# Substitutions in a minibinder directed at Streptomyces alpha-amylase

Target, alpha-amylase from Streptomyces: MAVLTTAGAAAAAPAAGEGESAPGCVQYAATWRYTHVTNACDTAYRLTVEYTDGTAVPCRDAQPGATVTFPGYGPGGNGVLRVRLCQPPR

Starting binder: GYKKLGLFYLEVTKNDLSYEVYAWYYYNEDTGEVMADIILIDENGKDISGDKTVKIKPGKDAEKEVKKKMKENADKAIAKAAAAAEAAKAQ

Structure prediction before any mutation:
Amino acid sequence: MAVLTTAGAAAAAPAAGEGESAPGCVQYAATWRYTHVTNACDTAYRLTVEYTDGTAVPCRDAQPGATVTFPGYGPGGNGVLRVRLCQPPR
Amino acid sequence: GYKKLGLFYLEVTKNDLSYEVYAWYYYNEDTGEVMADIILIDENGKDISGDKTVKIKPGKDAEKEVKKKMKENADKAIAKAAAAAEAAKAQ
């Protein structure tokens, strides 16, 4: 089953902008194409990436030791601001 | 330069495996072309993208065309990854 989520031109999608930064043991490496997030902590986290232009991406679960790939910052001078904790699912 | 128009996200499930598909959708101000940079990520977080940049016909149907290309690229990349896994296993 395919689920399509669209981010609007000016508006942030769910999980935008607010919340607690991921702990220091959550590491990331970002390029224009990829943001690789490694959870080097002992605890699973639900994470998202915060971009400087306000773009939002869906949250993903990262188990201890896992690397999860998010989109990079894309063309046009954007950047990755931080990796952020998401609210846990209910 | 480029004008970013949006980011699309699609989740594809095939044979009990989940894949994440993203597409940066943007306008090249110098050429007038609309482009999509497609990223496909497998269940283990590995990039299995096939063709990375595709041209999109501008207009009202551009969003539908991006979604179509995302689906097409996902199907091709999943098939390629399955073939590569079989080849590695045979080694």
């Amino acid at each position: 089953m395919a689920v399509l989520t669209t981010a609007g031109a000016a508006a942030a999608a769910p999980a935008a902008g607010e919340g607690e930064s991921a702990p220091g043991c959550v590491q990331y490496a970002a390029t224009w194409r990829y943001t690789h997030v490694t959870n080097a902590c002992d605890t699973a986290y639900r994470l998202t990436v915060e971009y400087t232009d306000g773009t939002a991406v869906p949250c993903r679960d990262a188990q201890p030791g896992a690397t999860v790939t998010f989109p990079g910052y894309g063309p046009g001078g954007n950047g990755v601001l931080r990796v952020r904790l998401c609210q846990p699912p209910r | 330069g480029y004008k970013k128009l949006g980011l699309f996200y699609l989740e594809v499930t095939k044979n009990d495996l989940s894949y994440e598909v993203y597409a940066w959708y943007y306008y090249n101000e110098d050429t007038g072309e609309v482009m999509a940079d497609i990223i496909l990520i497998d269940e283990n977080g590995k990039d299995i993208s096939g063709d990375k940049t595709v041209k999109i016909k501008p207009g009202k149907d551009a969003e539908k065309e991006v979604k179509k290309k995302m689906k097409e690229n996902a199907d091709k990349a999943i098939a390629k990854a399955a073939a590569a896994a079989e080849a590695a296993k045979a080694q």

All structures and binding effects reported here came from prediction rather than measurement.

## 1. F8Q and W24Y

The starting binder served as the template for F to Q at position 8 (first strand) and W to Y at position 24 (second strand). It had no reliable placement on the target, so neither residue had assignable contacts. Predicted affinity after these substitutions was reduced. The candidate also lacked a reliable placement, leaving the decline unexplained, and was discarded.

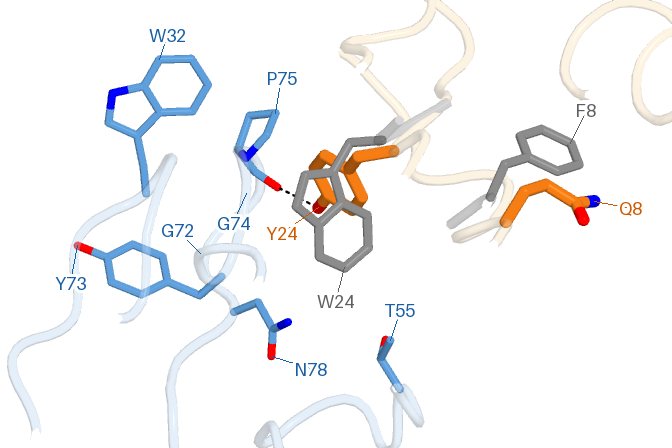
Binder substitutions W24Y and F8Q, old side chains gray and new ones orange, with target residues including T55, Y73 and G74 in blue. Dashes in these pictures mark polar contacts in a single prediction; the discussion ignores those that don't recur across predictions.

## 2. I41Q and G45Y

This candidate carried I to Q at position 41 (third strand) and G to Y at loop position 45, neither of which had known contacts. The pair produced essentially unaltered predicted binding. The binder's placement remained uncertain, and the template was retained.

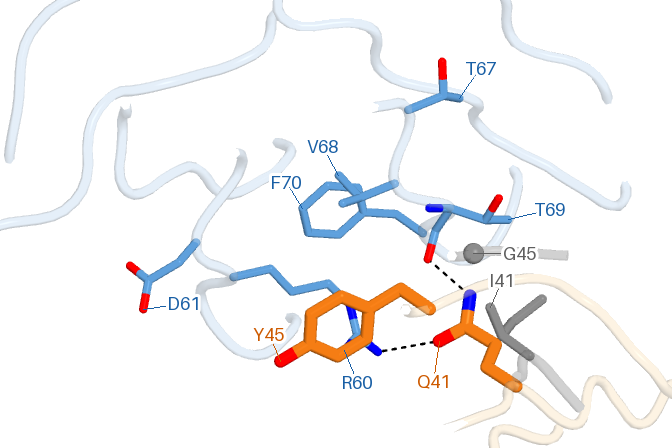
Binder substitutions G45Y and I41Q with target R60, T67, V68 and T69.

## 3. D47N and D51Y

Two loop aspartates without assignable contacts were replaced, D to N at position 47 and D to Y at position 51. Following these substitutions, the modelled complex showed greatly improved binding.

A defined interface emerged. Binder Y51 lay against target W32, R33 and Y34, its backbone hydrogen-bonding to Y34, while binder N47 grazed target Y34 and T69. An aromatic ring plausibly suited this patch of large side chains better than a short carboxylate, although the two substitutions were not separated. This candidate became the template.

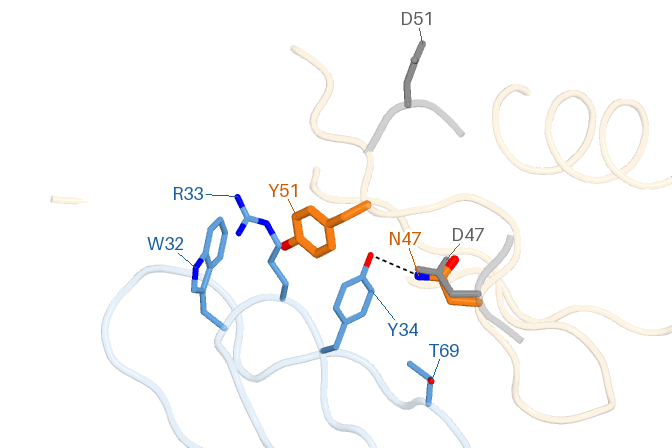
Binder substitutions D51Y and D47N with target W32, R33, Y34 and T69, the old binder superimposed on the new pose.

## 4. L7R and E43S

The substitutions were L to R at position 7, where the first-strand leucine rested on target T55, and E to S at position 43, where the loop glutamate brushed target R60. Under this pair, computed affinity moved sharply downward.

Binder R7 contacted target V57 instead, and S43 stayed marginally near R60. Binder K4 exchanged its hydrogen bond to the target P75 backbone for a salt bridge with target D53. Placing a charge against nonpolar valine may have been costly. The template was kept.

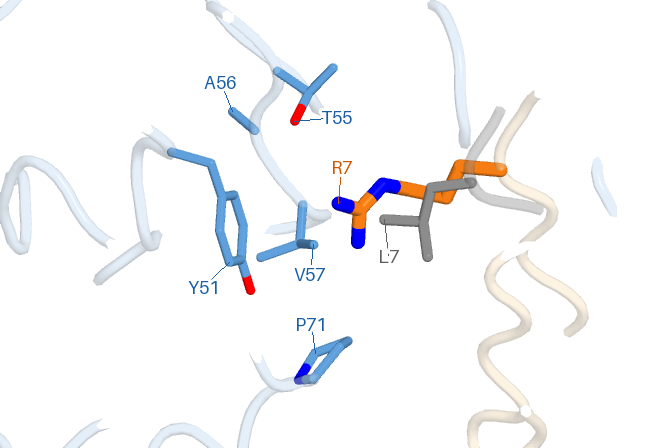
Binder substitution L7R with target T55, A56 and V57, the old binder superimposed on the new pose.

## 5. Y2R and L7V

The first strand received Y to R at position 2 and L to V at position 7, whose original side chains met target P75 and T55, respectively. Bearing these substitutions, the binder was predicted to bind much less strongly. It no longer had a dependable placement. Loss of a ring against proline, the shorter reach of valine, or both could have been responsible. Neither substitution was kept.

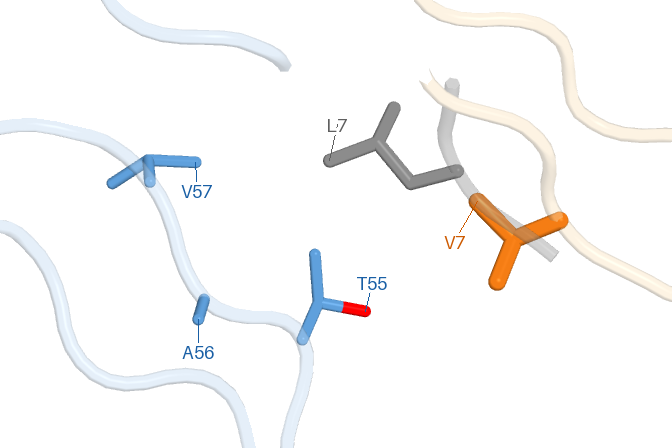
Binder substitution L7V with target T55, A56 and V57.

## 6. K4E and W24Y

This candidate combined K to E at position 4 with W to Y at position 24. Binder K4, in the first strand, had contacted target G74 and N78 and hydrogen-bonded to the P75 backbone. Binder W24 had covered target T55, Y73 and G74 and hydrogen-bonded to the G72 backbone. In the model, the pair appeared to leave the binder far worse at binding.

No trustworthy complex remained. Glutamate cannot replace lysine as a donor to a backbone carbonyl, and tyrosine offers less surface than tryptophan, so either might have loosened the hold on this target loop. The template stood.

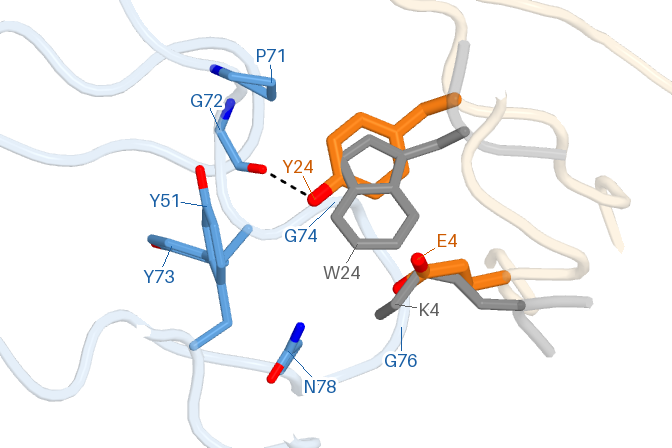
Binder substitutions W24Y and K4E with target G72, Y73, G74 and N78.

## 7. I41R and Y51D

Here I to R at position 41 accompanied Y to D at position 51. The isoleucine had rested on target T69, and the tyrosine on target W32, R33 and Y34. Predicted affinity after these substitutions was greatly reduced. The binder's position became uncertain, possibly because two largely nonpolar contacts had been given to charged residues. The candidate was discarded.

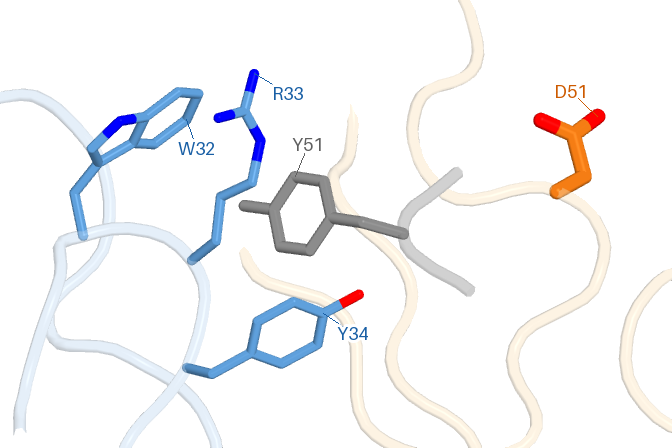
Binder substitution Y51D with target W32, R33 and Y34, the variant superimposed on the earlier design's pose.

## 8. Y9M and N47S

The substitutions were Y to M at position 9, where the first-strand tyrosine lay on target P58, and N to S at position 47, which lightly touched target Y34 and T69. They produced weaker predicted binding.

Both new residues kept the same partners. Binder I39 and I41 gained contacts with target Y34 and R60, respectively, but binder K4 left target P75 and N78 for D53. Flexible methionine may have fitted the proline less well than a flat ring. The template was unchanged.

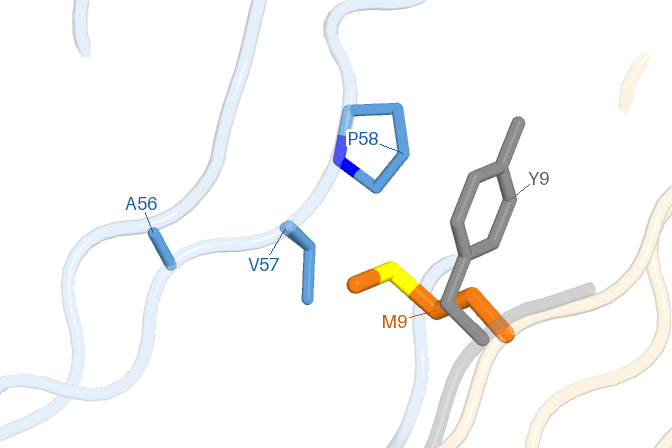
Binder substitution Y9M with target A56, V57 and P58.

## 9. I39F and N47Y

Aromatic residues were introduced by I to F at position 39 and N to Y at position 47. Binder I39, in the third strand, had contacted target P71, while N47 had skirted target Y34 and T69. Following these substitutions, the modelled complex showed severely impaired binding. No credible placement remained, perhaps because one or both rings were too bulky for the space. Neither was carried forward.

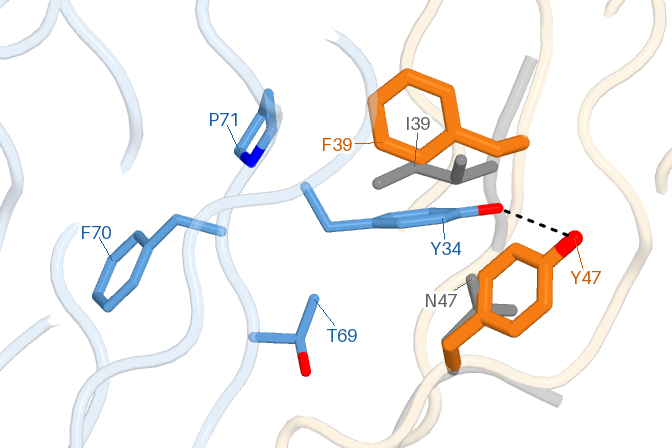
Binder substitutions I39F and N47Y with target Y34, T69, F70 and P71.

## 10. W24Y and Y51D

This candidate paired W to Y at position 24 with Y to D at position 51. The original residues had covered target T55, Y73 and G74, and target W32, R33 and Y34, respectively. Under these substitutions, computed affinity fell steeply.

Binder Y24 preserved the hydrogen bond to the target G72 backbone but lost T55. Binder D51 formed a salt bridge with target R33 and a hydrogen bond to Y34 but lost W32, and binder K4 again shifted to target D53. The new polar contacts apparently did not compensate for the smaller aromatic surface. The template was retained.

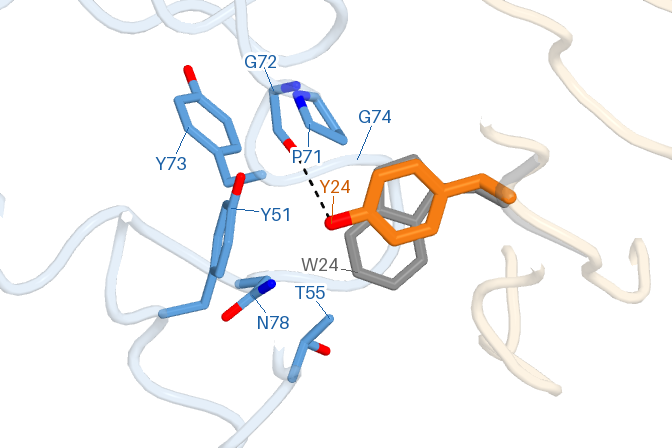
Binder substitution W24Y with target T55, G72, Y73 and G74.

## 11. Y26M and N44Y

The substitutions were Y to M at position 26, where the second-strand tyrosine met target P75, and N to Y at loop position 44, on the fringe of target R60 and V68. Bearing them, the binder was expected to bind less strongly.

Binder M26 still reached P75, while Y44 only skimmed target R60, T67 and V68. Binder K4 traded target P75 for D53, binder I39 lost target P71, and binder Y51 lost target W32. Those losses may have outweighed new contacts such as a salt bridge from binder D37 to target R33. The candidate was set aside.

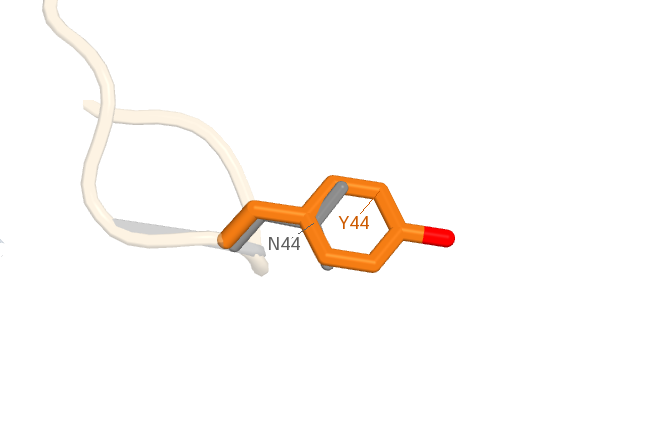
Binder substitution N44Y, with no target residue near enough to be drawn.

## 12. E20H and G45N

This candidate carried E to H at position 20 and G to N at position 45. Binder E20, in the second strand, had formed a salt bridge with target R60, and binder G45 a backbone-to-backbone hydrogen bond with target T69. In the model, the pair appeared to leave the binder better at binding.

Binder H20 lay against R60. Binder N45 kept a backbone bond to T69, contacted target V68, and added hydrogen bonds to R60 and the backbones of T67 and T69. An amide can both donate and accept, which probably suited this exposed target strand, although N45 was not tested alone. The gain came despite binder Y51 losing target Y34. This candidate became the template.

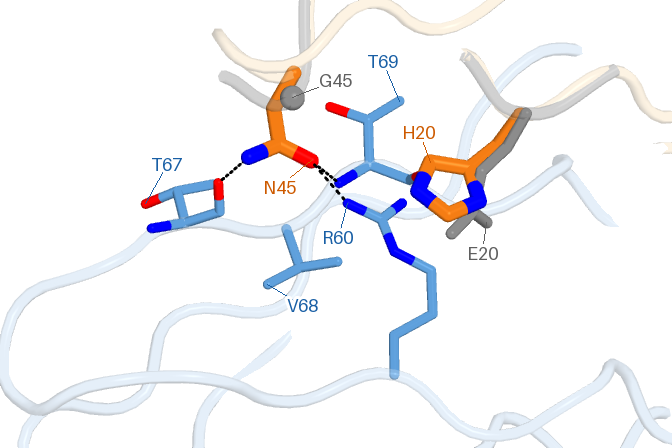
Binder substitutions G45N and E20H with target R60, T67, V68 and T69, the old binder superimposed on the new pose.

## 13. V34E and L40V

The third strand received V to E at position 34 and L to V at position 40, where neither residue had made persistent target contact. Predicted affinity after these substitutions was improved.

The new residues made no persistent contact either. Elsewhere, binder L7 gained target Y51 and binder Y22 hydrogen-bonded to target R60, while binder K4 lost nonpolar contact with target G74 and P75. The effect was presumably indirect, and the contacts did not establish its cause. Both substitutions entered the template.

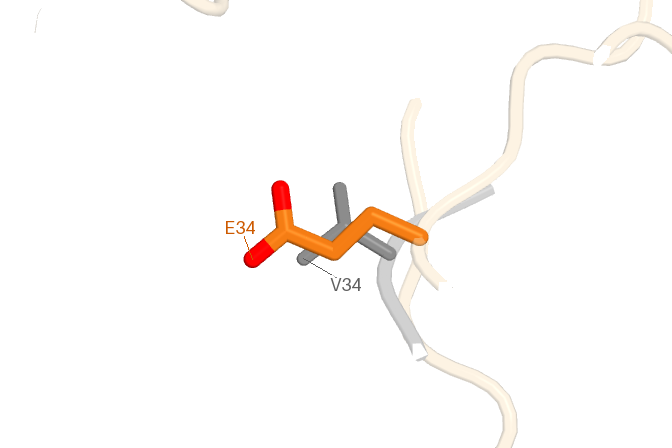
Binder substitution V34E, with no target residue near enough to be drawn.

## 14. H20E and Y51D

Two starting residues were restored, H to E at position 20 and Y to D at position 51. The histidine had contacted and hydrogen-bonded to target R60, and the tyrosine had rested on target W32 and R33. The reversions produced much weaker predicted binding.

Binder E20 hardly reached R60. Binder D51 bonded to target R33 and Y34 but missed W32, and binder K4 turned from target P75 toward D53 and T55. Ring contacts seemed more valuable here than complementary charges. The template was kept.

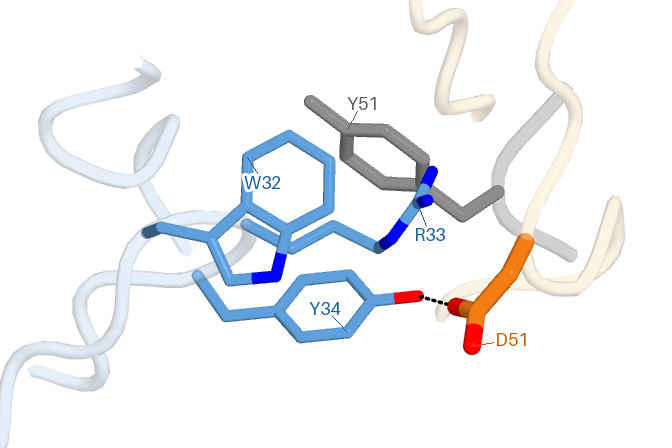
Binder substitution Y51D with target W32, R33 and Y34.

## 15. Y2F and K67E

The substitutions were Y to F at position 2, which lay on target P75, and K to E at helix position 67, which had no lasting target contact. Following them, the modelled complex showed impaired binding.

Binder F2 retained P75, and E67 made no lasting contact. Binder Y51 regained target Y34, while binder L7 lost target Y51. These small shifts did not clearly explain the decline, and the candidate was discarded.

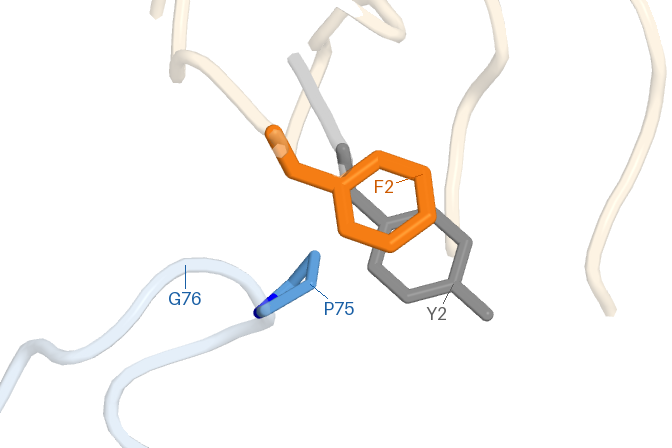
Binder substitution Y2F with target P75 and G76.

## 16. Y26E and I41T

This candidate combined Y to E at position 26 with I to T at position 41, replacing residues that had contacted target P75 and T69, respectively. Under this pair, computed affinity dropped markedly. The binder could no longer be placed reliably, plausibly because both substitutions removed nonpolar contact surface. The template stood.

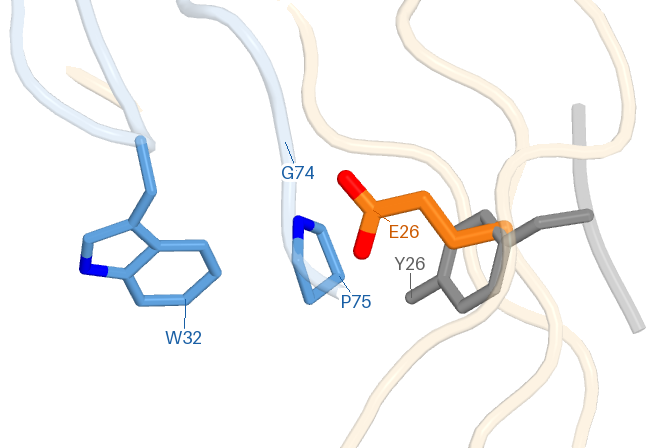
Binder substitution Y26E with target W32, G74 and P75.

## Final design and target preferences

The best design was candidate 13, carrying E20H, V34E, L40V, G45N, D47N and D51Y. It had a confidently modelled interface and far better predicted binding than the starting binder.

Final sequence: GYKKLGLFYLEVTKNDLSYHVYAWYYYNEDTGEEMADIIVIDENNKNISGYKTVKIKPGKDAEKEVKKKMKENADKAIAKAAAAAEAAKAQ

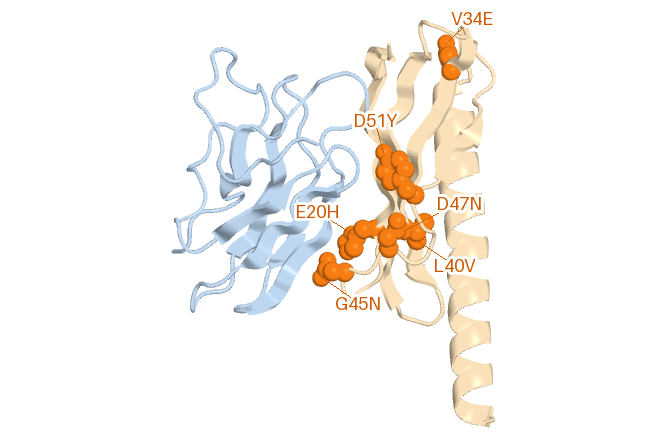
The whole final complex, with the target pale blue, the binder pale orange, and side chains differing from the start shown as orange spheres.

Because substitutions came in pairs, preferences at single positions remained inferences. The predictions favored aromatic side chains over the target's loops: binder Y51 on W32 and R33, binder W24 on target Y51, Y73 and G74, binder Y2 and Y26 on P75, binder Y9 on P58, and binder Y22 on V57 and P71. Aliphatic residues filled the gaps, with binder L7 on target Y51 and V57, binder I39 on target Y34 and P71, and binder I41 on target T69.

The favored polar contacts were hydrogen bonds: binder K4 and W24 to the target backbone at P75 and G72, binder N45 to the backbone at T67 and T69, binder N47 to target Y34, and binder H20, Y22 and N45 to target R60.

The predictions disfavored candidates that put charges in place of these aromatic or aliphatic residues, shrank them, or added rings at binder positions 39 and 47 together. Salt bridges were not enough, since every candidate that restored binder D51, or in which binder K4 left target P75 for D53, had weaker predicted binding.